# Editing an antibody against a nuclear transport factor 2 family protein

The binder, an antibody Fv, covers a patch of strands, loops and neighboring helix on a nuclear transport factor 2 family protein from Actinomycetota. Every structure and binding effect described here is computed, not measured.

Target: MAEPEIERLLARYCQRCDDGDWEAFAELFAVDARFVVMGRTSEGRAAIRAFLEGSMPPERRGKHLIAQSDVEVDASGDTAFAVTDFTFVAKVDGGYAITSAGRYHDDLRRDAGGEWRFARREIRFL

Starting design: VH: EVQLQESGAELMKPGASVKISCKATGYDIKLAGNEWIKQRPGHSLEWIGEIFPLLDLTYYNEKVKGKVTFTADASSNTAYMQLSSLTSEDSAVYYCARPSNDSIYWGQGTTLTVSS VL: DIELTQSPATLSVTPGDSVSLSCRASQSVGYNLHWYQQKSHESPRLLIKYADELQSGIPSRFSGSGSGTDFTLSINSVETEDFGVYFCQQKYGLPYTFGGGTKLDIK

Predicted starting complex, target first:
Amino acid sequence: MAEPEIERLLARYCQRCDDGDWEAFAELFAVDARFVVMGRTSEGRAAIRAFLEGSMPPERRGKHLIAQSDVEVDASGDTAFAVTDFTFVAKVDGGYAITSAGRYHDDLRRDAGGEWRFARREIRFL
Amino acid sequence: EVQLQESGAELMKPGASVKISCKATGYDIKLAGNEWIKQRPGHSLEWIGEIFPLLDLTYYNEKVKGKVTFTADASSNTAYMQLSSLTSEDSAVYYCARPSNDSIYWGQGTTLTVSS
Amino acid sequence: DIELTQSPATLSVTPGDSVSLSCRASQSVGYNLHWYQQKSHESPRLLIKYADELQSGIPSRFSGSGSGTDFTLSINSVETEDFGVYFCQQKYGLPYTFGGGTKLDIK
């Protein structure tokens, strides 16, 4: 079943981004992947890493929390779509706050080695 | 409907600072990127940079490093570009623009004239 | 910076003519090349995105082609409303850059 591996991919995005593990983060994406946010498209692992690393310096890191994903694997078993609600929790004075929320719209692709990767992720903020 | 309304023409002296506004309607400026583009008379367009307010992320063209500052005010739904230490080379039309997945929306342009 | 070179600088034509405008990038930009039209005293208008995708509301006489470093905007049967300046833009790498423009004039 592809869904457990896909759910692991979705979780790893959040954890690697939150930890600033940018090398391992970039590997979650296909080499030709696209990342779409707020009208901007970043193409390829290097551009995607540069954008996310720029948006998540150490002092602004928090936790991306995702809900259960709605995953549809195509008949071939090699591509899928996922739709996932998310919230971002940041440290604030006196505790934690949700500072953003939205939805991930994902095109996923299994590579030649059988590894699931993002082919495209679009973030739509609430 | 998405619209961007820029502030009116400015006549400034060298060495002064100016703040050009770009008021958005039809969407929440905090949730979108906002680009700034310069066009000197008879010249091509020059990308100045882009702000992503929700992400607290700003990109500037290296050619304008130290010259411009972008901000966005969610309560007035307005983006701003401040230019400092004005020279005659800053005389231009300045556009704000909002890229989206399917298109790009442009403000009407703000003419800045810097003269002694 | 990725330099975009447009040619010709000026093109004088009669309505009904078909024309091609060239944009060459100093390095590959893949398909991340976009075409704008600007009329006097107006904001630029996006015509073509990603080399060949026609924007909604733009007449089908406009088309784009190319990839990598060489790109073409074609106007089949120019109309009087098409006169103005045409710019290409790359959004492949920062800073984003525009070409110098091609002015399409009535003959």
């Amino acid at each position: 079943m592809a869904e457990p591996e896909i759910e692991r991919l979705l979780a790893r995005y959040c954890q690697r981004c939150d930890d600033g593990d940018w090398e391992a983060f970039a590997e979650l994406f296909a080499v030709d992947a696209r990342f779409v946010v707020m009208g901007r498209t970043s193409e390829g692992r290097a551009a995607i890493r540069a954008f996310l690393e720029g948006s998540m310096p150490p002092e602004r890191r928090g936790k991306h929390l995702i809900a259960q994903s709605d995953v549809e694997v195509d008949a071939s078993g090699d591509t899928a779509f996922a739709v996932t609600d998310f919230t971002f929790v940041a440290k604030v004075d006196g505790g934690y706050a949700i500072t953003s929320a939205g939805r991930y719209h994902d095109d996923l692709r299994r590579d030649a080695g059988g590894e699931w990767r993002f082919a495209r992720r679009e973030i739509r903020f609430l | 409907e998405v619209q961007l309304q820029e502030s009116g023409a400015e006549l400034m002296k060298p060495g002064a600072s100016v703040k050009i506004s770009c008021k958005a309607t039809g969407y929440d400026i905090k949730l979108a990127g906002n680009e700034w583009i310069k066009q000197r008379p008879g010249h091509s367009l020059e990308w100045i940079g882009e702000i992503f307010p929700l992400l607290d992320l700003t990109y500037y063209n290296e050619k304008v490093k130290g010259k411009v500052t972008f901000t966005a005010d969610a309560s007035s739904n307005t983006a701003y570009m401040q230019l400092s230490s004005l020279t005659s080379e800053d005389s231009a039309v300045y556009y704000c623009a909002r890229p989206s997945n399917d298109s790009i929306y442009w403000g009407q342009g703000t003419t800045l004239t810097v003269s002694s | 910076d990725i330099e975009l070179t447009q040619s010709p600088a000026t093109l004088s034509v009669t309505p009904g003519d078909s024309v091609s405008l060239s944009c060459r990038a100093s390095q590959s930009v893949g398909y991340n090349l976009h075409w704008y039209q600007q009329k006097s005293h107006e904001s630029p208008r996006l015509l073509i995105k990603y080399a060949d995708e026609l924007q909604s509301g733009i007449p089908s006489r406009f088309s784009g082609s190319g990839s990598g470093t060489d790109f073409t905007l074609s106007i089949n049967s120019v109309e009087t409303e098409d006169f103005g300046v045409y710019f290409c833009q790359q959004k492949y790498g920062l800073p984003y850059t525009f070409g110098g423009g091609t002015k399409l004039d009535i003959k």

Numbering is sequential along each chain. Binder residues are marked VH or VL, and unmarked residues are the target's.

## Variant 1

Problem: VH Lys30 grazes Met38, and VH Tyr59 rests on Arg40 and Phe51. What happens to predicted affinity with VH Lys30Leu and Tyr59Ser?

Solution: It holds steady, and the working design stands. The serine makes no lasting contact, but VL Tyr96 gains a hydrogen bond to Arg40, perhaps compensating.

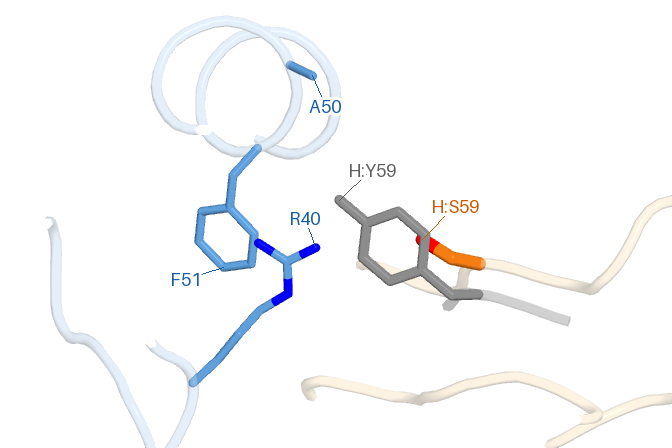
VH Tyr59Ser near Arg40 and Phe51, with the old side chain gray, the new orange and target residues blue. Throughout, dashed lines are the polar contacts of just the one model drawn; the description keeps to bonds found in a majority of the models.

## Variant 2

Problem: VH Leu31 brushes Met38, Phe125 and Leu126, while VH Phe52 contacts Met38, Arg40 and Phe51. Do VH Leu31Ile and Phe52Val weaken predicted binding?

Solution: Yes, greatly, and both are discarded. No reliable pose emerges. Valine may be too short to replace the ring, though either edit could be responsible.

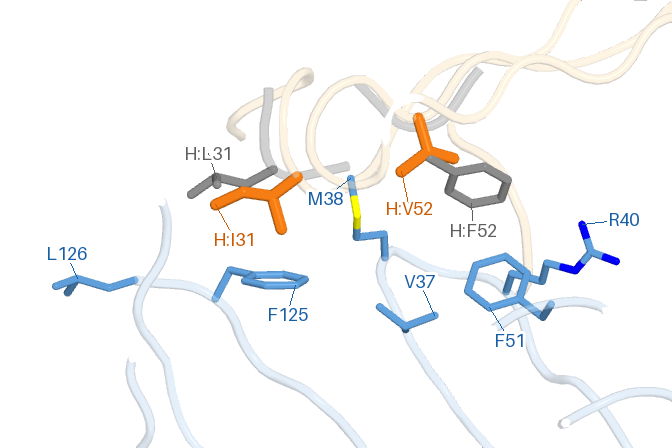
VH Leu31Ile and Phe52Val, overlaid on the earlier pose, near Met38, Phe51 and Phe125.

## Variant 3

Problem: VH Leu54 lies against Met38, Ser100 and Phe125, and VH Ser100 skims Gly39. Do VH Leu54Phe and Ser100Leu reduce modelled binding?

Solution: Yes, sharply, so neither stays. The phenylalanine keeps the same partners, the new leucine finds none, and VH Asn101 loses its hydrogen bond to Glu122. Added bulk may displace the loops.

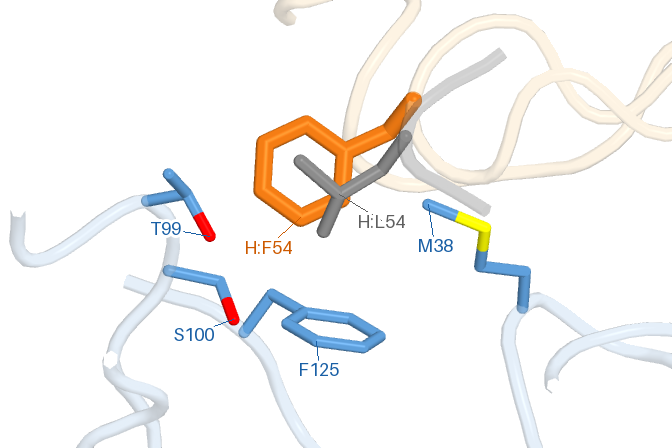
VH Leu54Phe beside the target's Met38, Ser100 and Phe125.

## Variant 4

Problem: VH Leu54 meets Met38, Ser100 and Phe125, and VH Leu57 covers Phe51, Gly54 and Ser55. What do VH Leu54Ala and Leu57Gly do to predicted affinity?

Solution: They lower it steeply and are dropped. The pose becomes uncertain, plausibly because two hydrophobic supports vanish together.

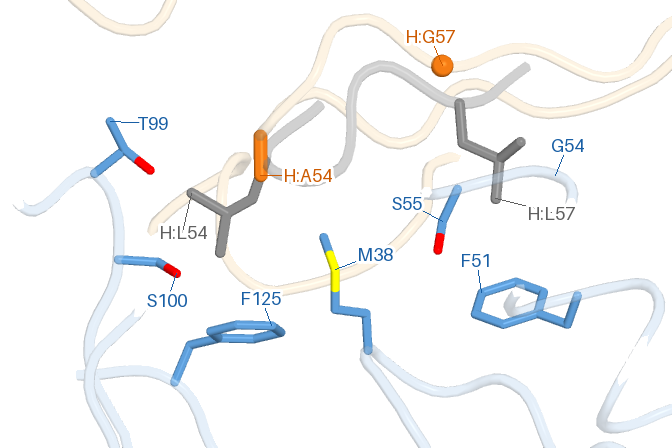
VH Leu54Ala and Leu57Gly, overlaid on the earlier pose, near Met38, Phe51 and Phe125.

## Variant 5

Problem: VH Phe52 and VH Leu57 both touch Phe51. What happens to expected affinity with VH Phe52Trp and Leu57Lys?

Solution: It falls a long way, and the working design stands. With no dependable pose, a crowding ring and a charge on a nonpolar surface are both only suspects.

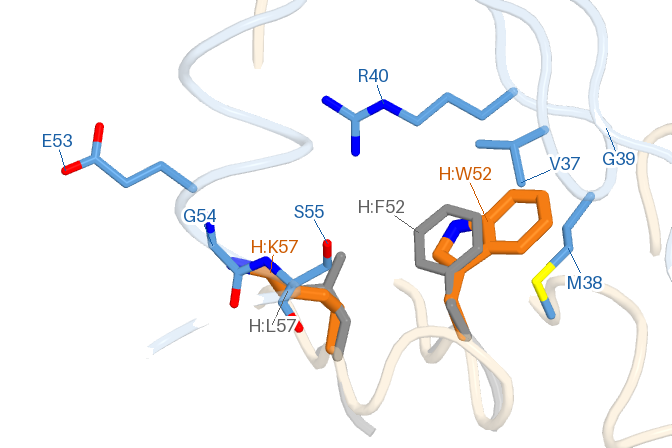
VH Phe52Trp and Leu57Lys, overlaid on the earlier pose, near Met38, Arg40 and Ser55.

## Variant 6

Problem: VH Pro99 sits against Gly39, and VL Leu94 just reaches Arg40. Do VH Pro99Thr and VL Leu94Asp make a weaker predicted binder?

Solution: No, a much stronger one, which becomes the working design. The aspartate forms a salt bridge with Arg40. The threonine hydrogen-bonds to the Met38 backbone, and VH Asn101 now bonds to the backbone of Met38 and Gly39. These polar gains apparently outweigh lost backbone bonds from VH Gly33 and VH Leu55, though neither edit can be credited alone.

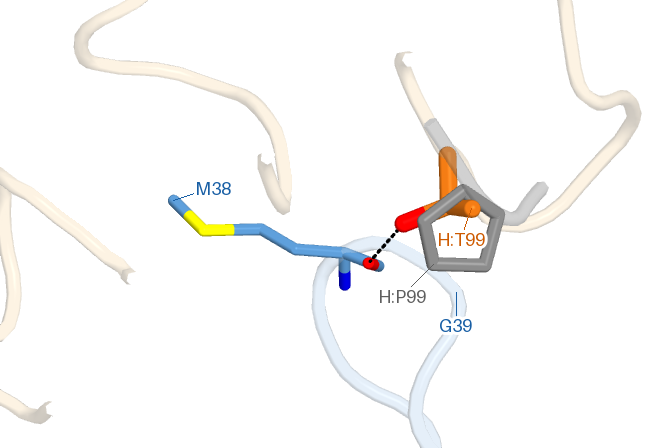
VH Pro99Thr beside Met38 and Gly39.

## Variant 7

Problem: VH Ser100 lightly touches Met38 and Gly39. Does VH Ser100Thr reduce predicted binding?

Solution: No, it increases it, and the edit is kept. The contacts are unchanged and do not explain the gain. The branched side chain might steady CDR-H3.

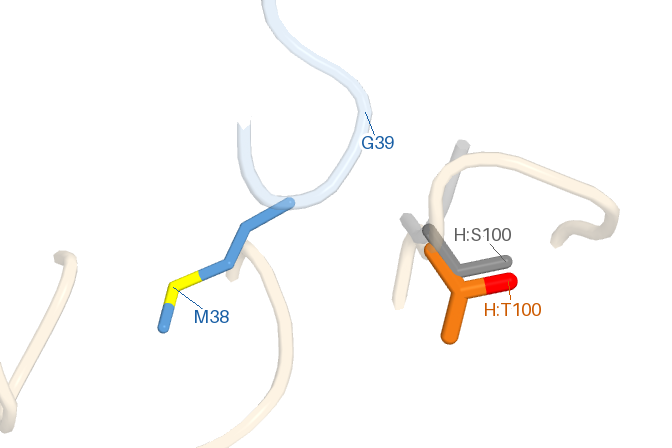
VH Ser100Thr beside Met38 and Gly39.

## Variant 8

Problem: VH Asp56 now leans on Arg60, and VH Thr99 on Gly39. What do VH Asp56Gly and Thr99Ser do to computed affinity?

Solution: They raise it, and both join the working design. The new residues touch the target only lightly, but VH Leu55 regains its backbone hydrogen bond to Arg60 and VH Asn101 reaches Val37. Smaller residues may let their neighbors settle.

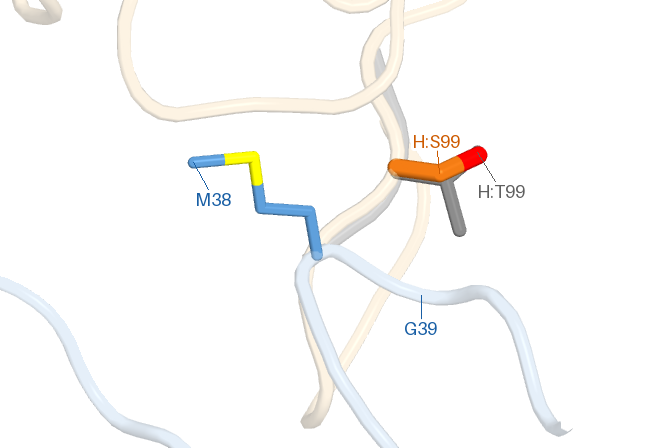
VH Thr99Ser beside Met38 and Gly39.

## Variant 9

Problem: VH Lys30 grazes Met38, and VH Phe52 presses on Met38 and Arg40. What happens to predicted affinity with VH Lys30Leu and Phe52Leu?

Solution: It holds steady, and neither is adopted. VH Leu52 contacts Met38 and Phe51, suggesting that a long enough aliphatic side chain can replace the ring.

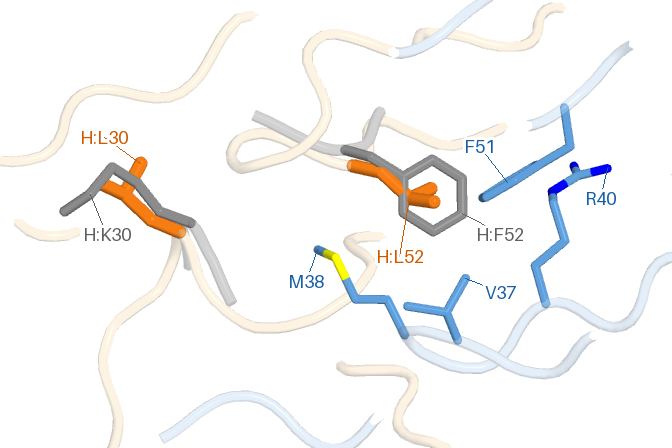
VH Lys30Leu and Phe52Leu near Met38, Arg40 and Phe51.

## Variant 10

Problem: VH Leu55 contacts Met38 and Phe51 and bonds through its backbone to Arg60, while VH Tyr59 rests on Arg40. Do VH Leu55Phe and Tyr59His weaken modelled binding?

Solution: Yes, and both are set aside. The phenylalanine adds Val37, Ser55 and Phe125 as partners, and the histidine trades Arg40 for Phe51. The wider contact does not explain the decline, although the fit could be strained.

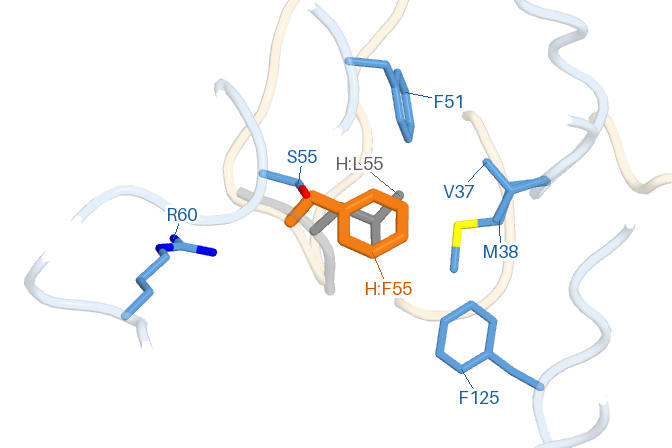
VH Leu55Phe among Val37, Met38, Phe51 and Phe125.

## Variant 11

Problem: VH Leu31 brushes Met38, Phe125 and Leu126. Does VH Leu31Phe reduce predicted binding?

Solution: No, binding holds, and the working design is unchanged. The ring settles on Phe125 while VH Leu54 leaves Met38, possibly an even trade.

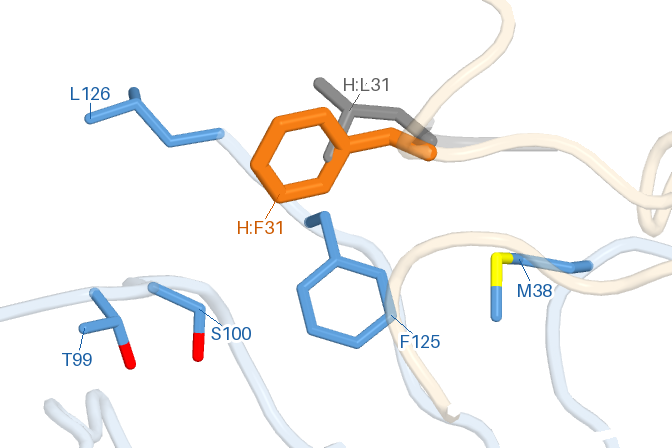
VH Leu31Phe near Met38, Phe125 and Leu126.

## Variant 12

Problem: VH Lys30 skims Met38, and VL Asn32 skims Thr41 and Glu43. What do VH Lys30Phe and VL Asn32Lys do to expected affinity?

Solution: They lower it and are dropped. The phenylalanine remains peripheral. The new lysine forms a salt bridge with Glu43, but VL Tyr92 leaves that residue and VL Lys91 loses its bond to the Gly39 backbone, which may cost more.

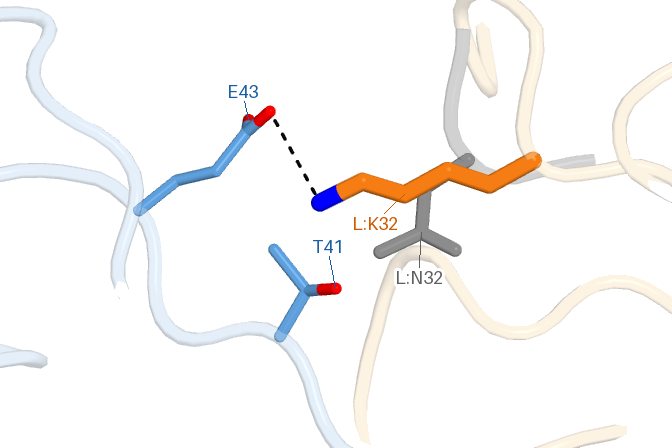
VL Asn32Lys beside Thr41 and Glu43.

## Variant 13

Problem: VH Tyr59 and VL Tyr96 both lie against Arg40, the latter with a hydrogen bond. What happens to predicted affinity with VH Tyr59Arg and VL Tyr96Trp?

Solution: It falls heavily, so neither stays. The arginine puts positive charge beside Arg40, the tryptophan keeps contact without the hydrogen bond, and VL Lys91 loses its bond to Gly39. Repulsion and lost bonds may both contribute.

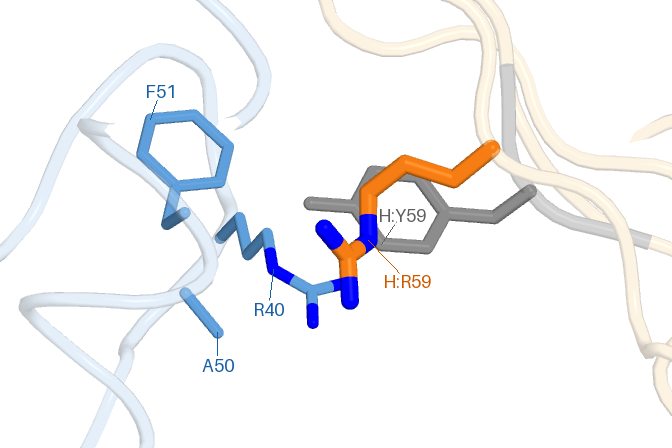
VH Tyr59Arg near Arg40 and Phe51.

## Variant 14

Problem: VH Asn101 touches Val36 and Val37 and hydrogen-bonds to Glu122 and the backbone of Met38, Gly39 and Ile123. Does VH Asn101Lys make a weaker predicted binder?

Solution: Yes, far weaker, and it is discarded. All those bonds disappear, as does the salt bridge from VH Asp102 to Arg124, and the lysine lies near the like-charged Arg120. The site seems to need a compact, neutral amide.

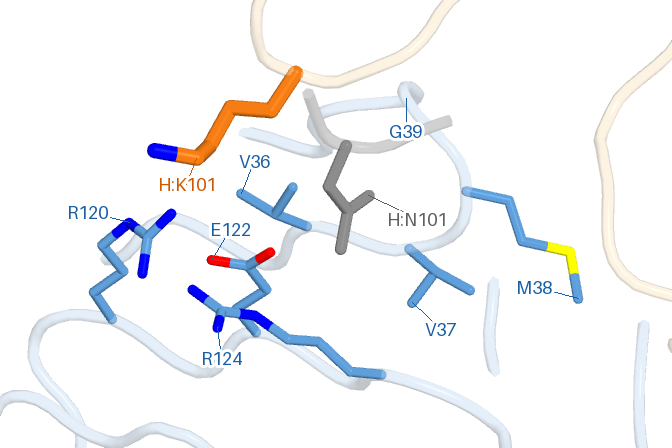
VH Asn101Lys near Val36, Arg120 and Glu122.

## Variant 15

Problem: VH Asn101 again starts with its bonds to Glu122 and the target backbone. Does VH Asn101Leu reduce computed binding?

Solution: Yes, though less than lysine, and asparagine stays. Leucine still contacts Val36 and Glu122 but makes no hydrogen bonds. Similar size probably preserves some fit without replacing the amide's chemistry.

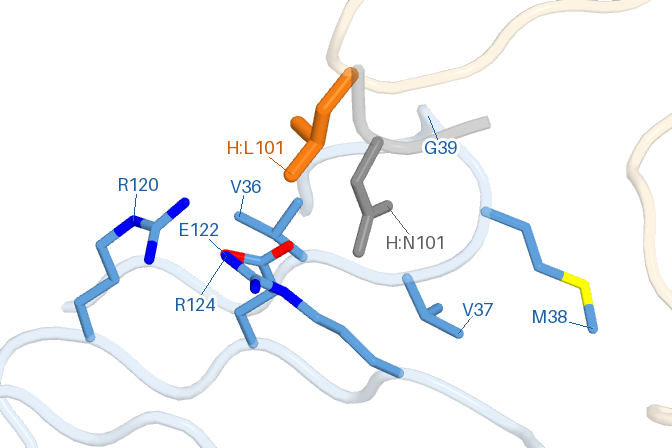
VH Asn101Leu near Val36, Met38 and Glu122.

## Variant 16

Problem: VH Gly33 has only slight contact with Met38. What does VH Gly33Trp do to predicted affinity?

Solution: It lowers it, and glycine stays. Tryptophan bonds to the Val37 backbone and contacts Met38, Arg40 and Phe51, but VH Leu54 and VH Leu55 both leave Met38. The ring appears to displace useful packing.

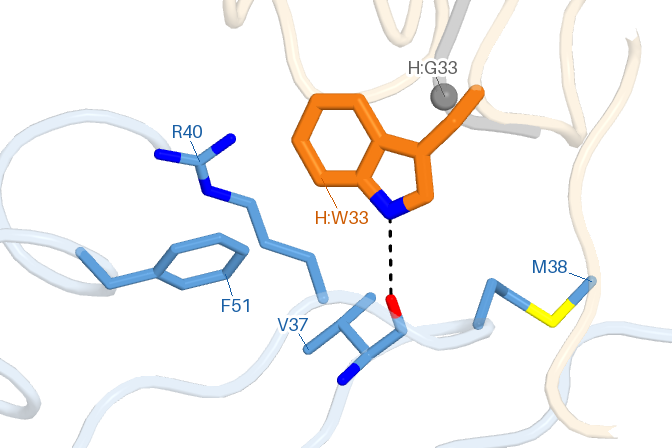
VH Gly33Trp among Val37, Met38, Arg40 and Phe51.

## What this target wants

The best design is variant 8, with VH Asp56Gly, Pro99Ser and Ser100Thr and VL Leu94Asp. It is predicted to bind far better than the starting design.

Final design: VH: EVQLQESGAELMKPGASVKISCKATGYDIKLAGNEWIKQRPGHSLEWIGEIFPLLGLTYYNEKVKGKVTFTADASSNTAYMQLSSLTSEDSAVYYCARSTNDSIYWGQGTTLTVSS VL: DIELTQSPATLSVTPGDSVSLSCRASQSVGYNLHWYQQKSHESPRLLIKYADELQSGIPSRFSGSGSGTDFTLSINSVETEDFGVYFCQQKYGDPYTFGGGTKLDIK

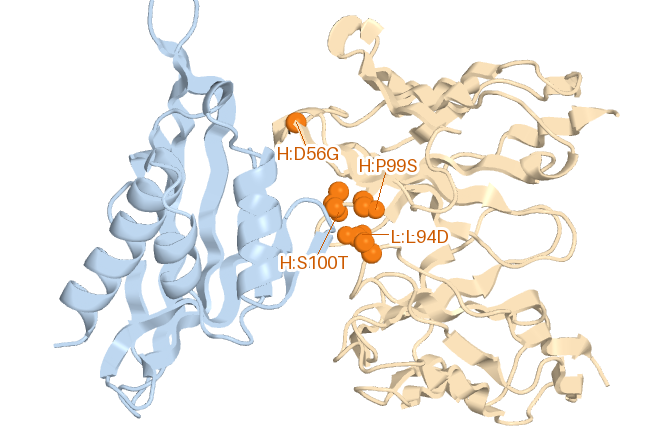
The whole final complex, with the target pale blue, the binder pale orange and changed side chains as orange spheres.

The predictions favor a hydrophobic CDR-H2 over Met38, Phe51 and Phe125, with leucines at VH 54, 55 and 57 and phenylalanine or leucine at VH 52. In CDR-H3, they favor serine at VH 99, threonine at VH 100 and, most clearly, VH Asn101, whose amide can both donate and accept hydrogen bonds.

Arg40 is best met by acids and a hydroxyl: VH Glu50, VL Asp94 and VL Tyr96. Further support comes from VH Asp102 pairing with Arg124, VL Tyr50 bonding to Thr41 and VL Lys91 bonding to the Gly39 backbone.

The predictions discourage bulk at VH 33 and replacing VH Asn101. Paired edits also caution against positive charge beside Arg40 and against shrinking or enlarging the CDR-H2 leucines. A new contact may not help if it displaces an existing one.